Designing a minibinder against anthranilate synthase component 2

A cysteine lies within this binding site, the catalytic residue with which anthranilate synthase component 2 frees ammonia from glutamine. Our target is the Leptospira biflexa protein, and the site is made mostly of loops, rich in aromatic side chains and glycines.

Target sequence: MKVLILDNYDSFTFNLYQIVGEILEEREKPFQLDVIRNDEKPFEWIKSANYDKIIISPGPGHPADPAYFGVSADILKELGKTPPVLGICLGMQGMATVFGGEVVRANIAMHGKLSPIEHDGKGVFSGLTQGIEIMRYHSLVAKEISLPNDLEITARVSAGEGKGEIMGLRHKSLKIEGVQFHPESFGSEEGKCLLRNFINS

Starting minibinder, 74 residues: NEEEIKKKAKEYLEEMSKLFEELEKKIIDEDDERASADMYFLIFEKDGKHYIAFFMYFLSKGKIIEYIITFRLN

A model of the two together, with the target as the first chain:
């Protein structure tokens, strides 16, 4: 299996690399795991490399700004039928933007507490516990009323401050999923299980 | 033990959440609709010790400011 982590200049991409590498080792088959920064190779190179799975990393900035998102936008726009794509944090926000939705600053700062999520139990959420607590410290949110019909909401904050805030998206016809939180930062098996679901999908 | 590690990690989460709020107010220009802020953390093991690293990203008026803050949990 040939997997790409497209790095949006995330300071801890190596940790994501290690976790995905562990999942690939569990499969007991030959694999290749590449890390490529979003401005390192042209889109045509990535397309012709024939990856089986692509993960778009977290990173700074706004997904509508090519200076911060690079070829990640082209991957979301042009791929996802083959190969499947998972967007993490900035990557999910890019999913919203690329398909015609808006990513805006939250009107209320969301700070200091873990928030439980509810999810649809499908795709990357298959077999995951309901009410998993995640940290919410992202100032950018996908604006729900702007979301195109092509996207469905797969997870939300289930209780407390910020209840209803979008935590997951899935494309209805393409194999593209996104999560607003960081599964690689979970201290529990649940975050690794989410990434395993993607790799084994 | 694992429960003590988790308890200490939660204490650091609360403390860093307060710091993040203070930094966001100081760094982020309310007039900049493209401004963004994000924080996340990782727990990792090195040489039998557990650590928590916090990553804070701020973008305001085209300038990125990053903080990486690490604590030992045991």

The binder lays its first strand along target Tyr137 to Ser139, with a helix and further strands touching the surrounding loops. Every structure and binding change here is computed, with nothing measured at the bench. Each design mutates the parent sequence, meaning the best binder so far.

What happens with Glu21Asn and Glu30Tyr? Glu21, in the binder's helix, rests against target His111, while the loop residue Glu30 hydrogen-bonds through its backbone to target Arg105.

Prediction: Affinity is about the same, and the parent sequence stays. The binder's placement is uncertain, so its new contacts cannot be read.

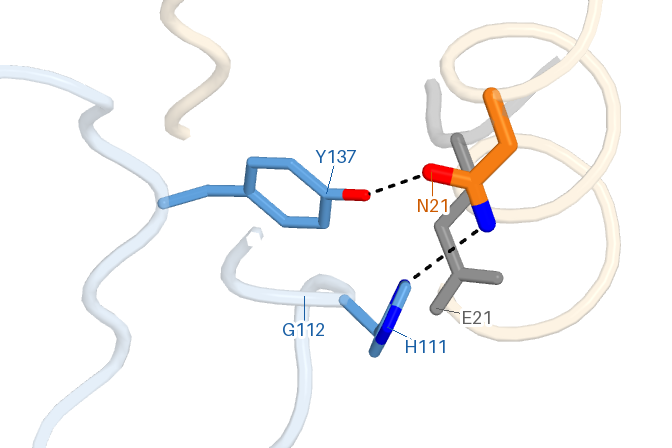
Glu21Asn, with the old side chain gray, the new one orange, and target His111, Gly112 and Tyr137 blue. Dashes in these pictures mark polar contacts in a single prediction; only those that persist from model to model count as bonds in the text.

What does Phe41Ala do in the first strand? Phe41 touches target Met135, and its backbone hydrogen-bonds to target Ser185.

Prediction: Affinity decreases slightly, and the mutation is dropped. Lost packing may be responsible, but there is no reliable structure to check.

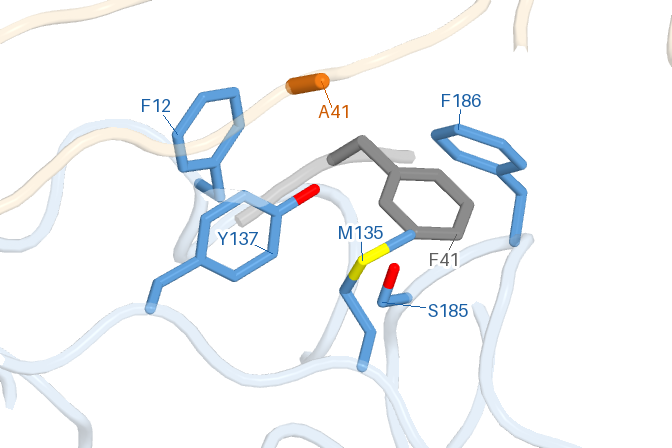
Phe41Ala beside target Met135, Ser185 and Phe186.

How do Arg34Tyr and Tyr57Phe fare? The loop residue Arg34 grazes target His62 and Ala64. Tyr57, in the second strand, hydrogen-bonds to target Asp10 and Ser11 and lies against Pro60.

Prediction: Affinity holds roughly level, and neither is kept. Tyr34 settles against target His62, while Phe57 retains target Pro60 but loses the hydrogen bonds. Gains and losses may cancel.

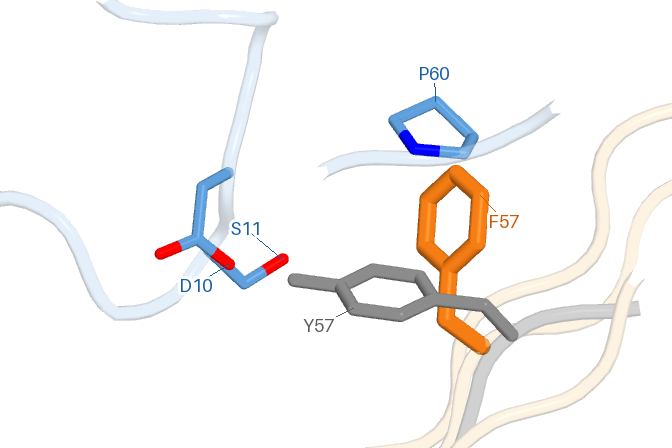
Tyr57Phe near target Asp10, Ser11 and Pro60.

What about Tyr40Ser? This first-strand tyrosine hydrogen-bonds to target Asp10 and leans on His182.

Prediction: Affinity increases slightly, making this the parent sequence. Ser40 touches target Phe12 and His182, and binder Tyr57 trades its bonds to target Asp10 and the Ser11 backbone for one to the Gly59 backbone. A smaller side chain may let the strands settle differently.

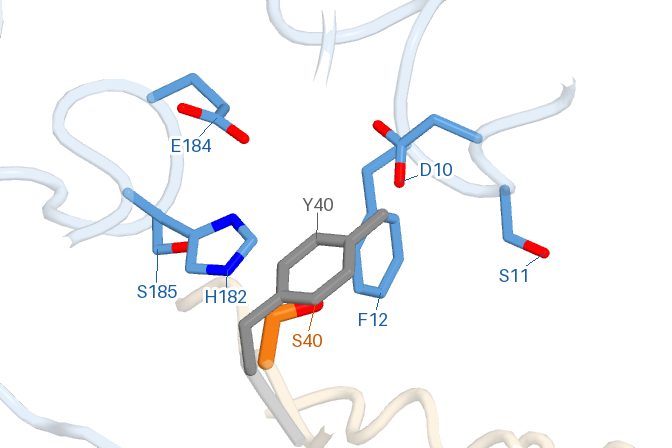
Tyr40Ser among target Asp10, Phe12 and His182.

What follows from Asp29Trp with Asp38Met? Asp29, in a loop, brushes target Arg105. Asp38, in the first strand, hydrogen-bonds to target His182 and the backbone of His138.

Prediction: Affinity decreases, and both are discarded. The modelled complex is uncertain. Methionine cannot reproduce a carboxylate's hydrogen bonds, though the bulky tryptophan could also be responsible.

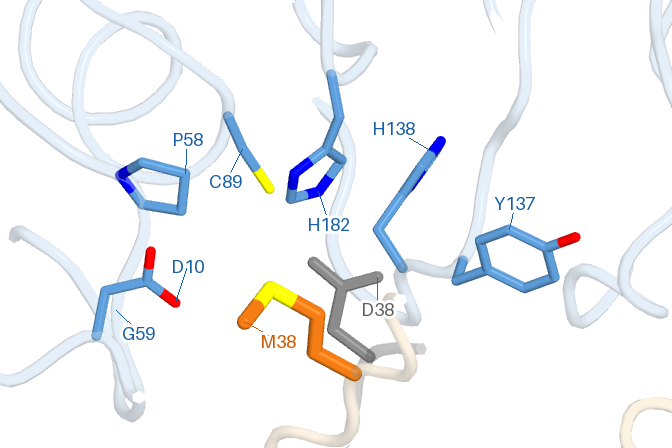
Asp38Met near target Cys89, His138 and His182.

How does the binder respond to Ser40Glu? The serine sits against target Phe12 and His182.

Prediction: A slight decrease in affinity leaves Ser40 in place. No dependable structure emerges, although the nearby target Asp10 and Glu184 might disfavor another acid in this sequence.

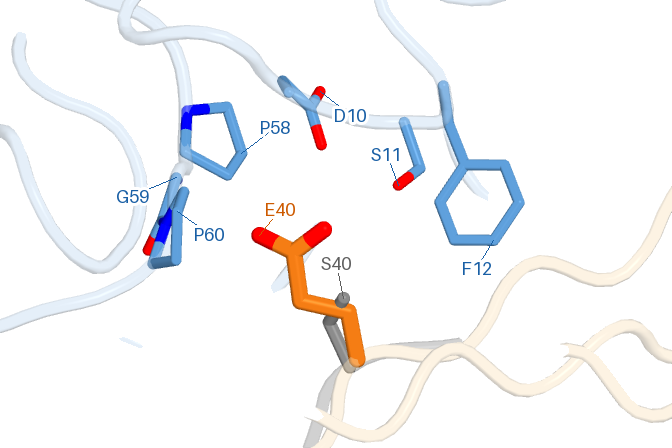
Ser40Glu near target Asp10, Phe12 and Pro60, with the old binder laid onto the new pose.

What does Ser36Leu change? Ser36, in the first strand, hydrogen-bonds to the backbone of target Gly61 and touches Leu140.

Prediction: Affinity decreases, so serine stays. The new arrangement is unclear, but leucine lacks the hydroxyl and may be too large to sit so near the target backbone.

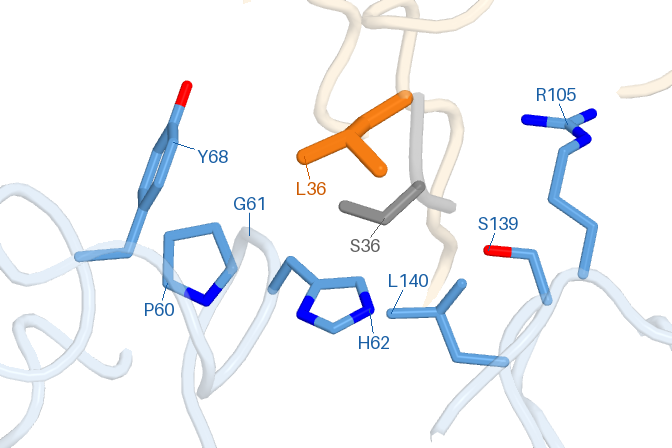
Ser36Leu beside target Gly61, Ser139 and Leu140.

What comes of Ser17Phe and Ile28Glu? Ser17, on the helix, lies against target Gly112 and hydrogen-bonds to its backbone. The loop residue Ile28 only just reaches target Arg105.

Prediction: The pair decreases affinity and is set aside. A phenyl ring could crowd the target glycine, but with two mutations and no trustworthy structure, that is a guess.

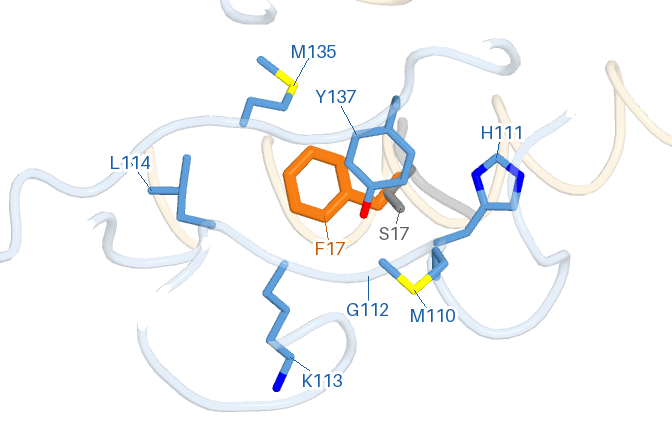
Ser17Phe near target His111, Gly112 and Tyr137.

Where do Phe20Ile and Gly62Phe lead? Phe20 extends from the helix onto target Tyr137, and Gly62, in a loop, skims target Tyr68.

Prediction: Affinity decreases, and the parent sequence is unchanged. The binder cannot be placed with confidence. Either losing an aromatic contact or replacing a flexible loop glycine could be costly.

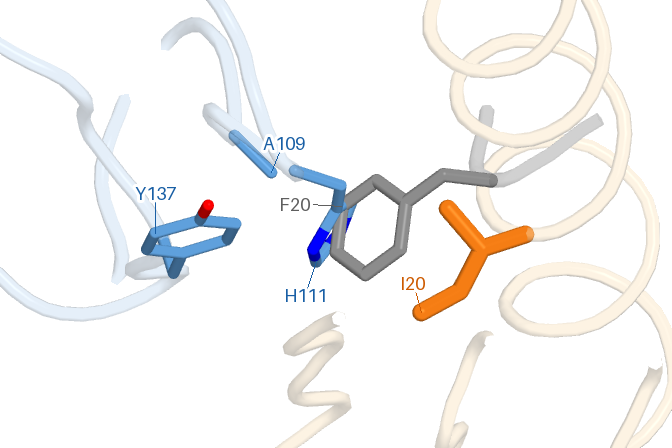
Phe20Ile beside target Ala109, His111 and Tyr137.

What if Lys10Tyr accompanies Glu30Tyr? Lys10, on the helix, has marginal contact with target Leu114, and the Glu30 backbone bonds to target Arg105.

Prediction: This design decreases affinity and is dropped. Its structure is uncertain, and the old contacts offer little explanation.

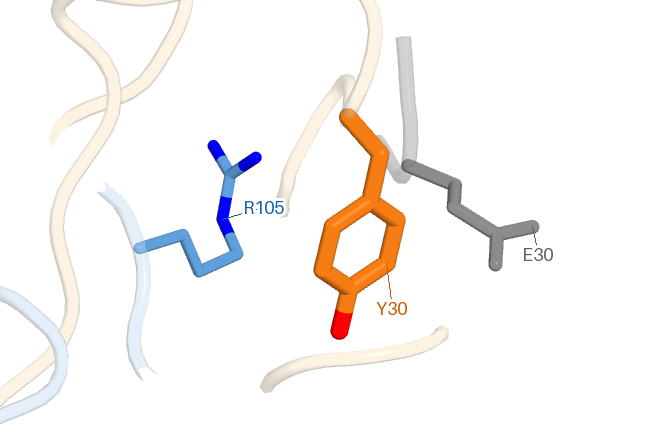
Glu30Tyr next to target Arg105.

How does Ser17Ala fare? The serine it replaces touches target Gly112 and hydrogen-bonds to that residue's backbone.

Prediction: Affinity is essentially unchanged, and Ser17 remains. Ala17 nestles against target His111 and Gly112, while binder Lys10 gains a salt bridge to target Glu133. Taken with the phenylalanine design, this suggests that small size matters more here than the hydroxyl.

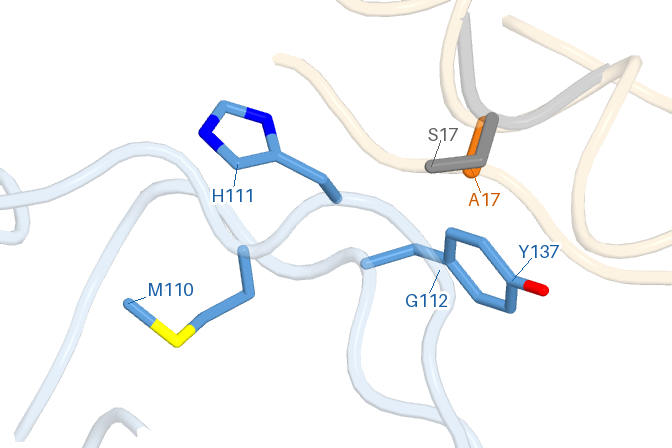
Ser17Ala near target His111, Gly112 and Tyr137.

What is the effect of Ala35Phe with Leu59Ile? The loop residue Ala35 lightly contacts target Arg105, Ser139 and Leu140. Leu59, in the second strand, rests on target Tyr68.

Prediction: Affinity decreases, and neither carries forward. Added bulk at 35 or altered branching at 59 might disturb the fit, but the structure is too uncertain to tell.

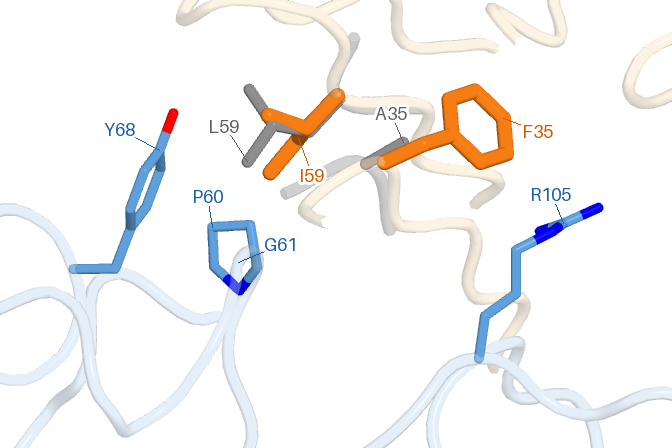
Leu59Ile and Ala35Phe with target Pro60, Tyr68 and Arg105.

What happens when Glu21Asn and Ser40Glu come together? Glu21 lies against target His111, and Ser40 against target Phe12 and His182.

Prediction: Affinity increases, and both enter the parent sequence. Glu40 keeps serine's contacts and hydrogen-bonds to target His182, despite the like charges of target Asp10 and Glu184 close by. Asn21 hardly reaches target His111, and binder Ala35 now meets target Arg105. Since Ser40Glu alone is slightly unfavorable, Asn21 makes the difference in this background. Removing one negative charge may offset adding another, but the contacts do not settle it.

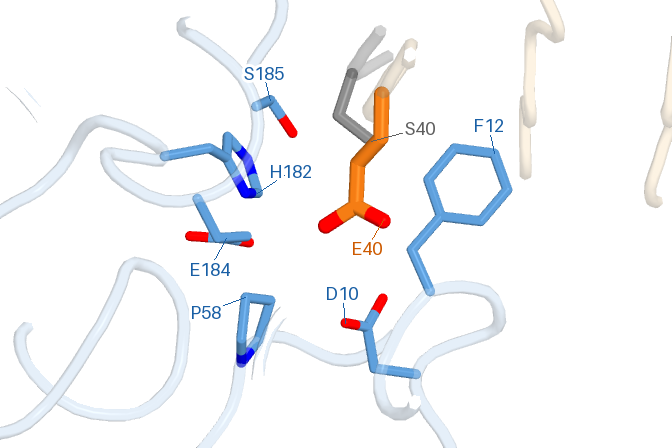
Ser40Glu among target Asp10, Phe12, His182 and Glu184.

What do Glu40Lys and Phe41Ala do? Glu40 touches target Phe12 and bonds to His182 near the two target acids, while the Phe41 backbone bonds to target Ser185.

Prediction: Affinity decreases sharply, and the pair is rejected. No reliable structure explains why. Lysine looks like a natural partner for the acids, so charge alone seems a poor guide here.

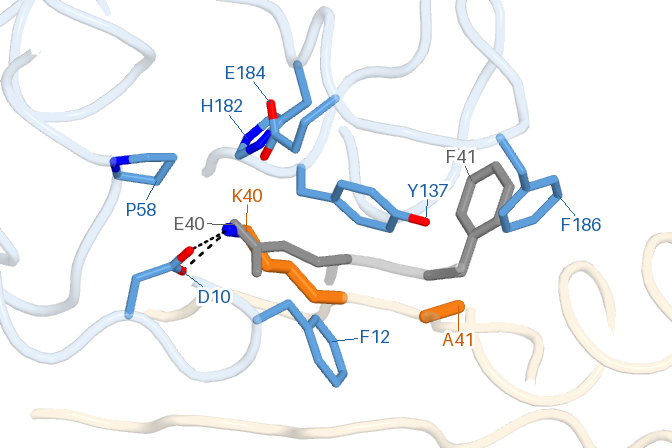
Glu40Lys and Phe41Ala near target Asp10, His182, Glu184 and Phe186.

How about Glu33Pro and Arg34Lys, both in the loop before the first strand? Glu33 grazes target Arg105 and Leu140, and Arg34 leans on target His62.

Prediction: Affinity decreases, so the loop stays as it is. Pro33 makes no consistent contact, and Lys34 merely brushes target Asp65. Binder Asp32 and Ala35 both lose target Arg105, suggesting that the loop has shifted.

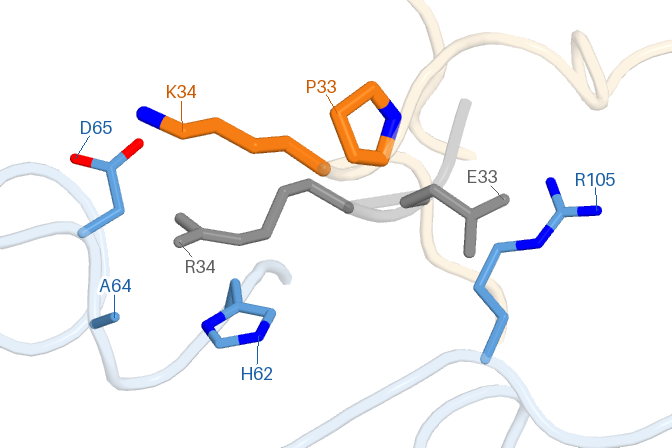
Arg34Lys and Glu33Pro with target His62, Asp65 and Arg105.

What results from Phe41Ala with Ile64Tyr? The Phe41 backbone bonds to target Ser185, and Ile64, in the third strand, touches target Pro60.

Prediction: A large increase in affinity makes this the parent sequence. Ala41 keeps its bond, touches target Met135 and adds a backbone-to-backbone hydrogen bond with target Phe186. Binder Ala9 and Lys10 also meet Phe186, while Tyr64 stays on target Pro60 and Glu40 loses its bond to target His182.

Removing the binder's ring may make room for the target's, and tyrosine often stacks well on proline. Yet both earlier designs with Phe41Ala lower predicted affinity, and Ile64Tyr has not been tested alone, so neither mutation can take sole credit.

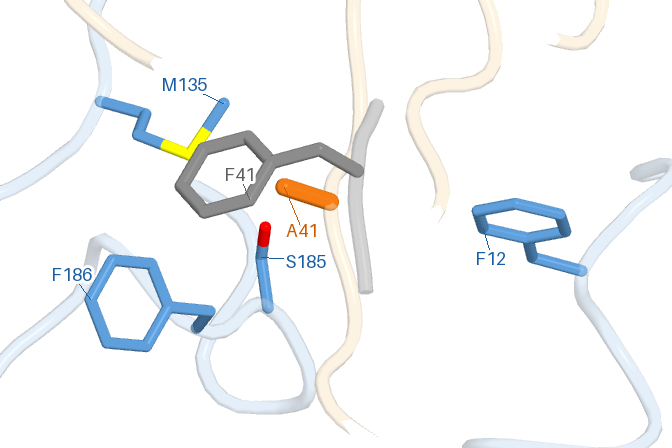
Phe41Ala among target Phe12, Met135, Ser185 and Phe186.

What does Ile43Tyr bring? Ile43, further along the first strand, lies against target Phe186.

Prediction: Affinity barely moves, and Ile43 is retained. Tyr43 contacts the same ring, which seems to accept either partner, although the helix loses some contacts, including that of Lys10 with target Phe186.

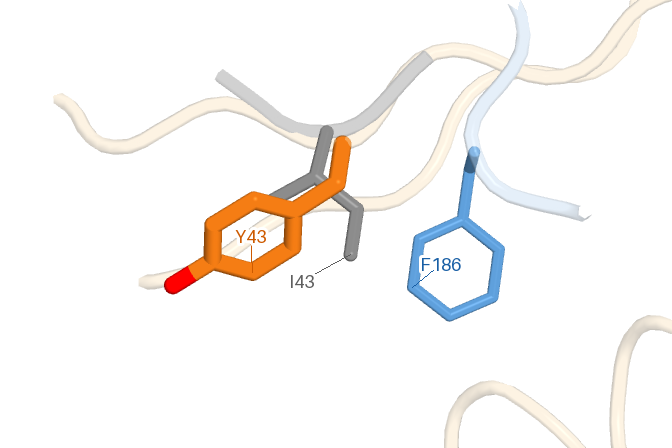
Ile43Tyr beside target Phe186.

How do Glu40Tyr and Leu59Phe fare? Glu40 sits against target Phe12 and His182, and Leu59 against target Pro60 and Tyr68.

Prediction: Affinity decreases greatly, and neither is kept. The binding arrangement is uncertain. The starting binder accommodates Tyr40, so the cause may be Phe59, or a tyrosine that no longer suits the altered interface.

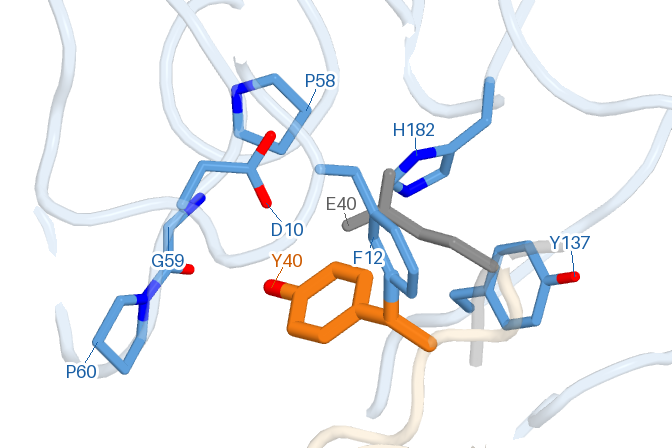
Glu40Tyr near target Asp10, Phe12 and His182.

The best design overall carries Glu21Asn, Tyr40Glu, Phe41Ala and Ile64Tyr. Its predicted affinity is far above the starting binder's, and its interface is modelled with confidence.

Final sequence: NEEEIKKKAKEYLEEMSKLFNELEKKIIDEDDERASADMEALIFEKDGKHYIAFFMYFLSKGKYIEYIITFRLN

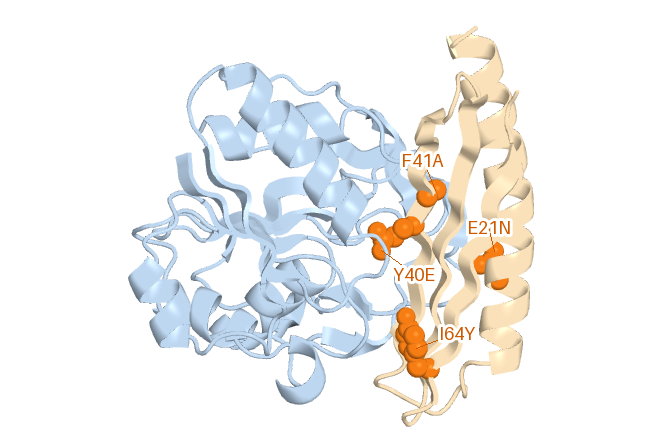
The final complex, with the target pale blue, the binder pale orange and the side chains that differ from the start as orange spheres.

The predictions favor a binder built around a strand whose backbone hydrogen-bonds to the target, at Ser139 through binder Ala37 and at Ser185 and Phe186 through binder Ala41. Along that strand they favor short polar side chains, with Ser36 reaching target Gly61 and Asp38 reaching target His138 and His182. Glu40 is favored in company with Asn21, and Ala41 in company with Tyr64, so a mutation that disappoints alone can be worth retrying with a partner.

Around this strand, the favored helix keeps a small residue at 17 and the aromatic Phe20 against target Tyr137. Leu42 and Phe55 cover target Phe12, isoleucine or tyrosine at 43 meets target Phe186, and Tyr57, Leu59 and Tyr64 gather on target Pro60.

The predictions argue most directly against leucine at 36. On the weaker evidence of paired mutations, they also discourage bulky rings at 17, 35 and 62, replacing Phe20, Asp38 or Leu59, putting proline and lysine at 33 and 34, and choosing lysine at 40 simply because the target is acidic nearby.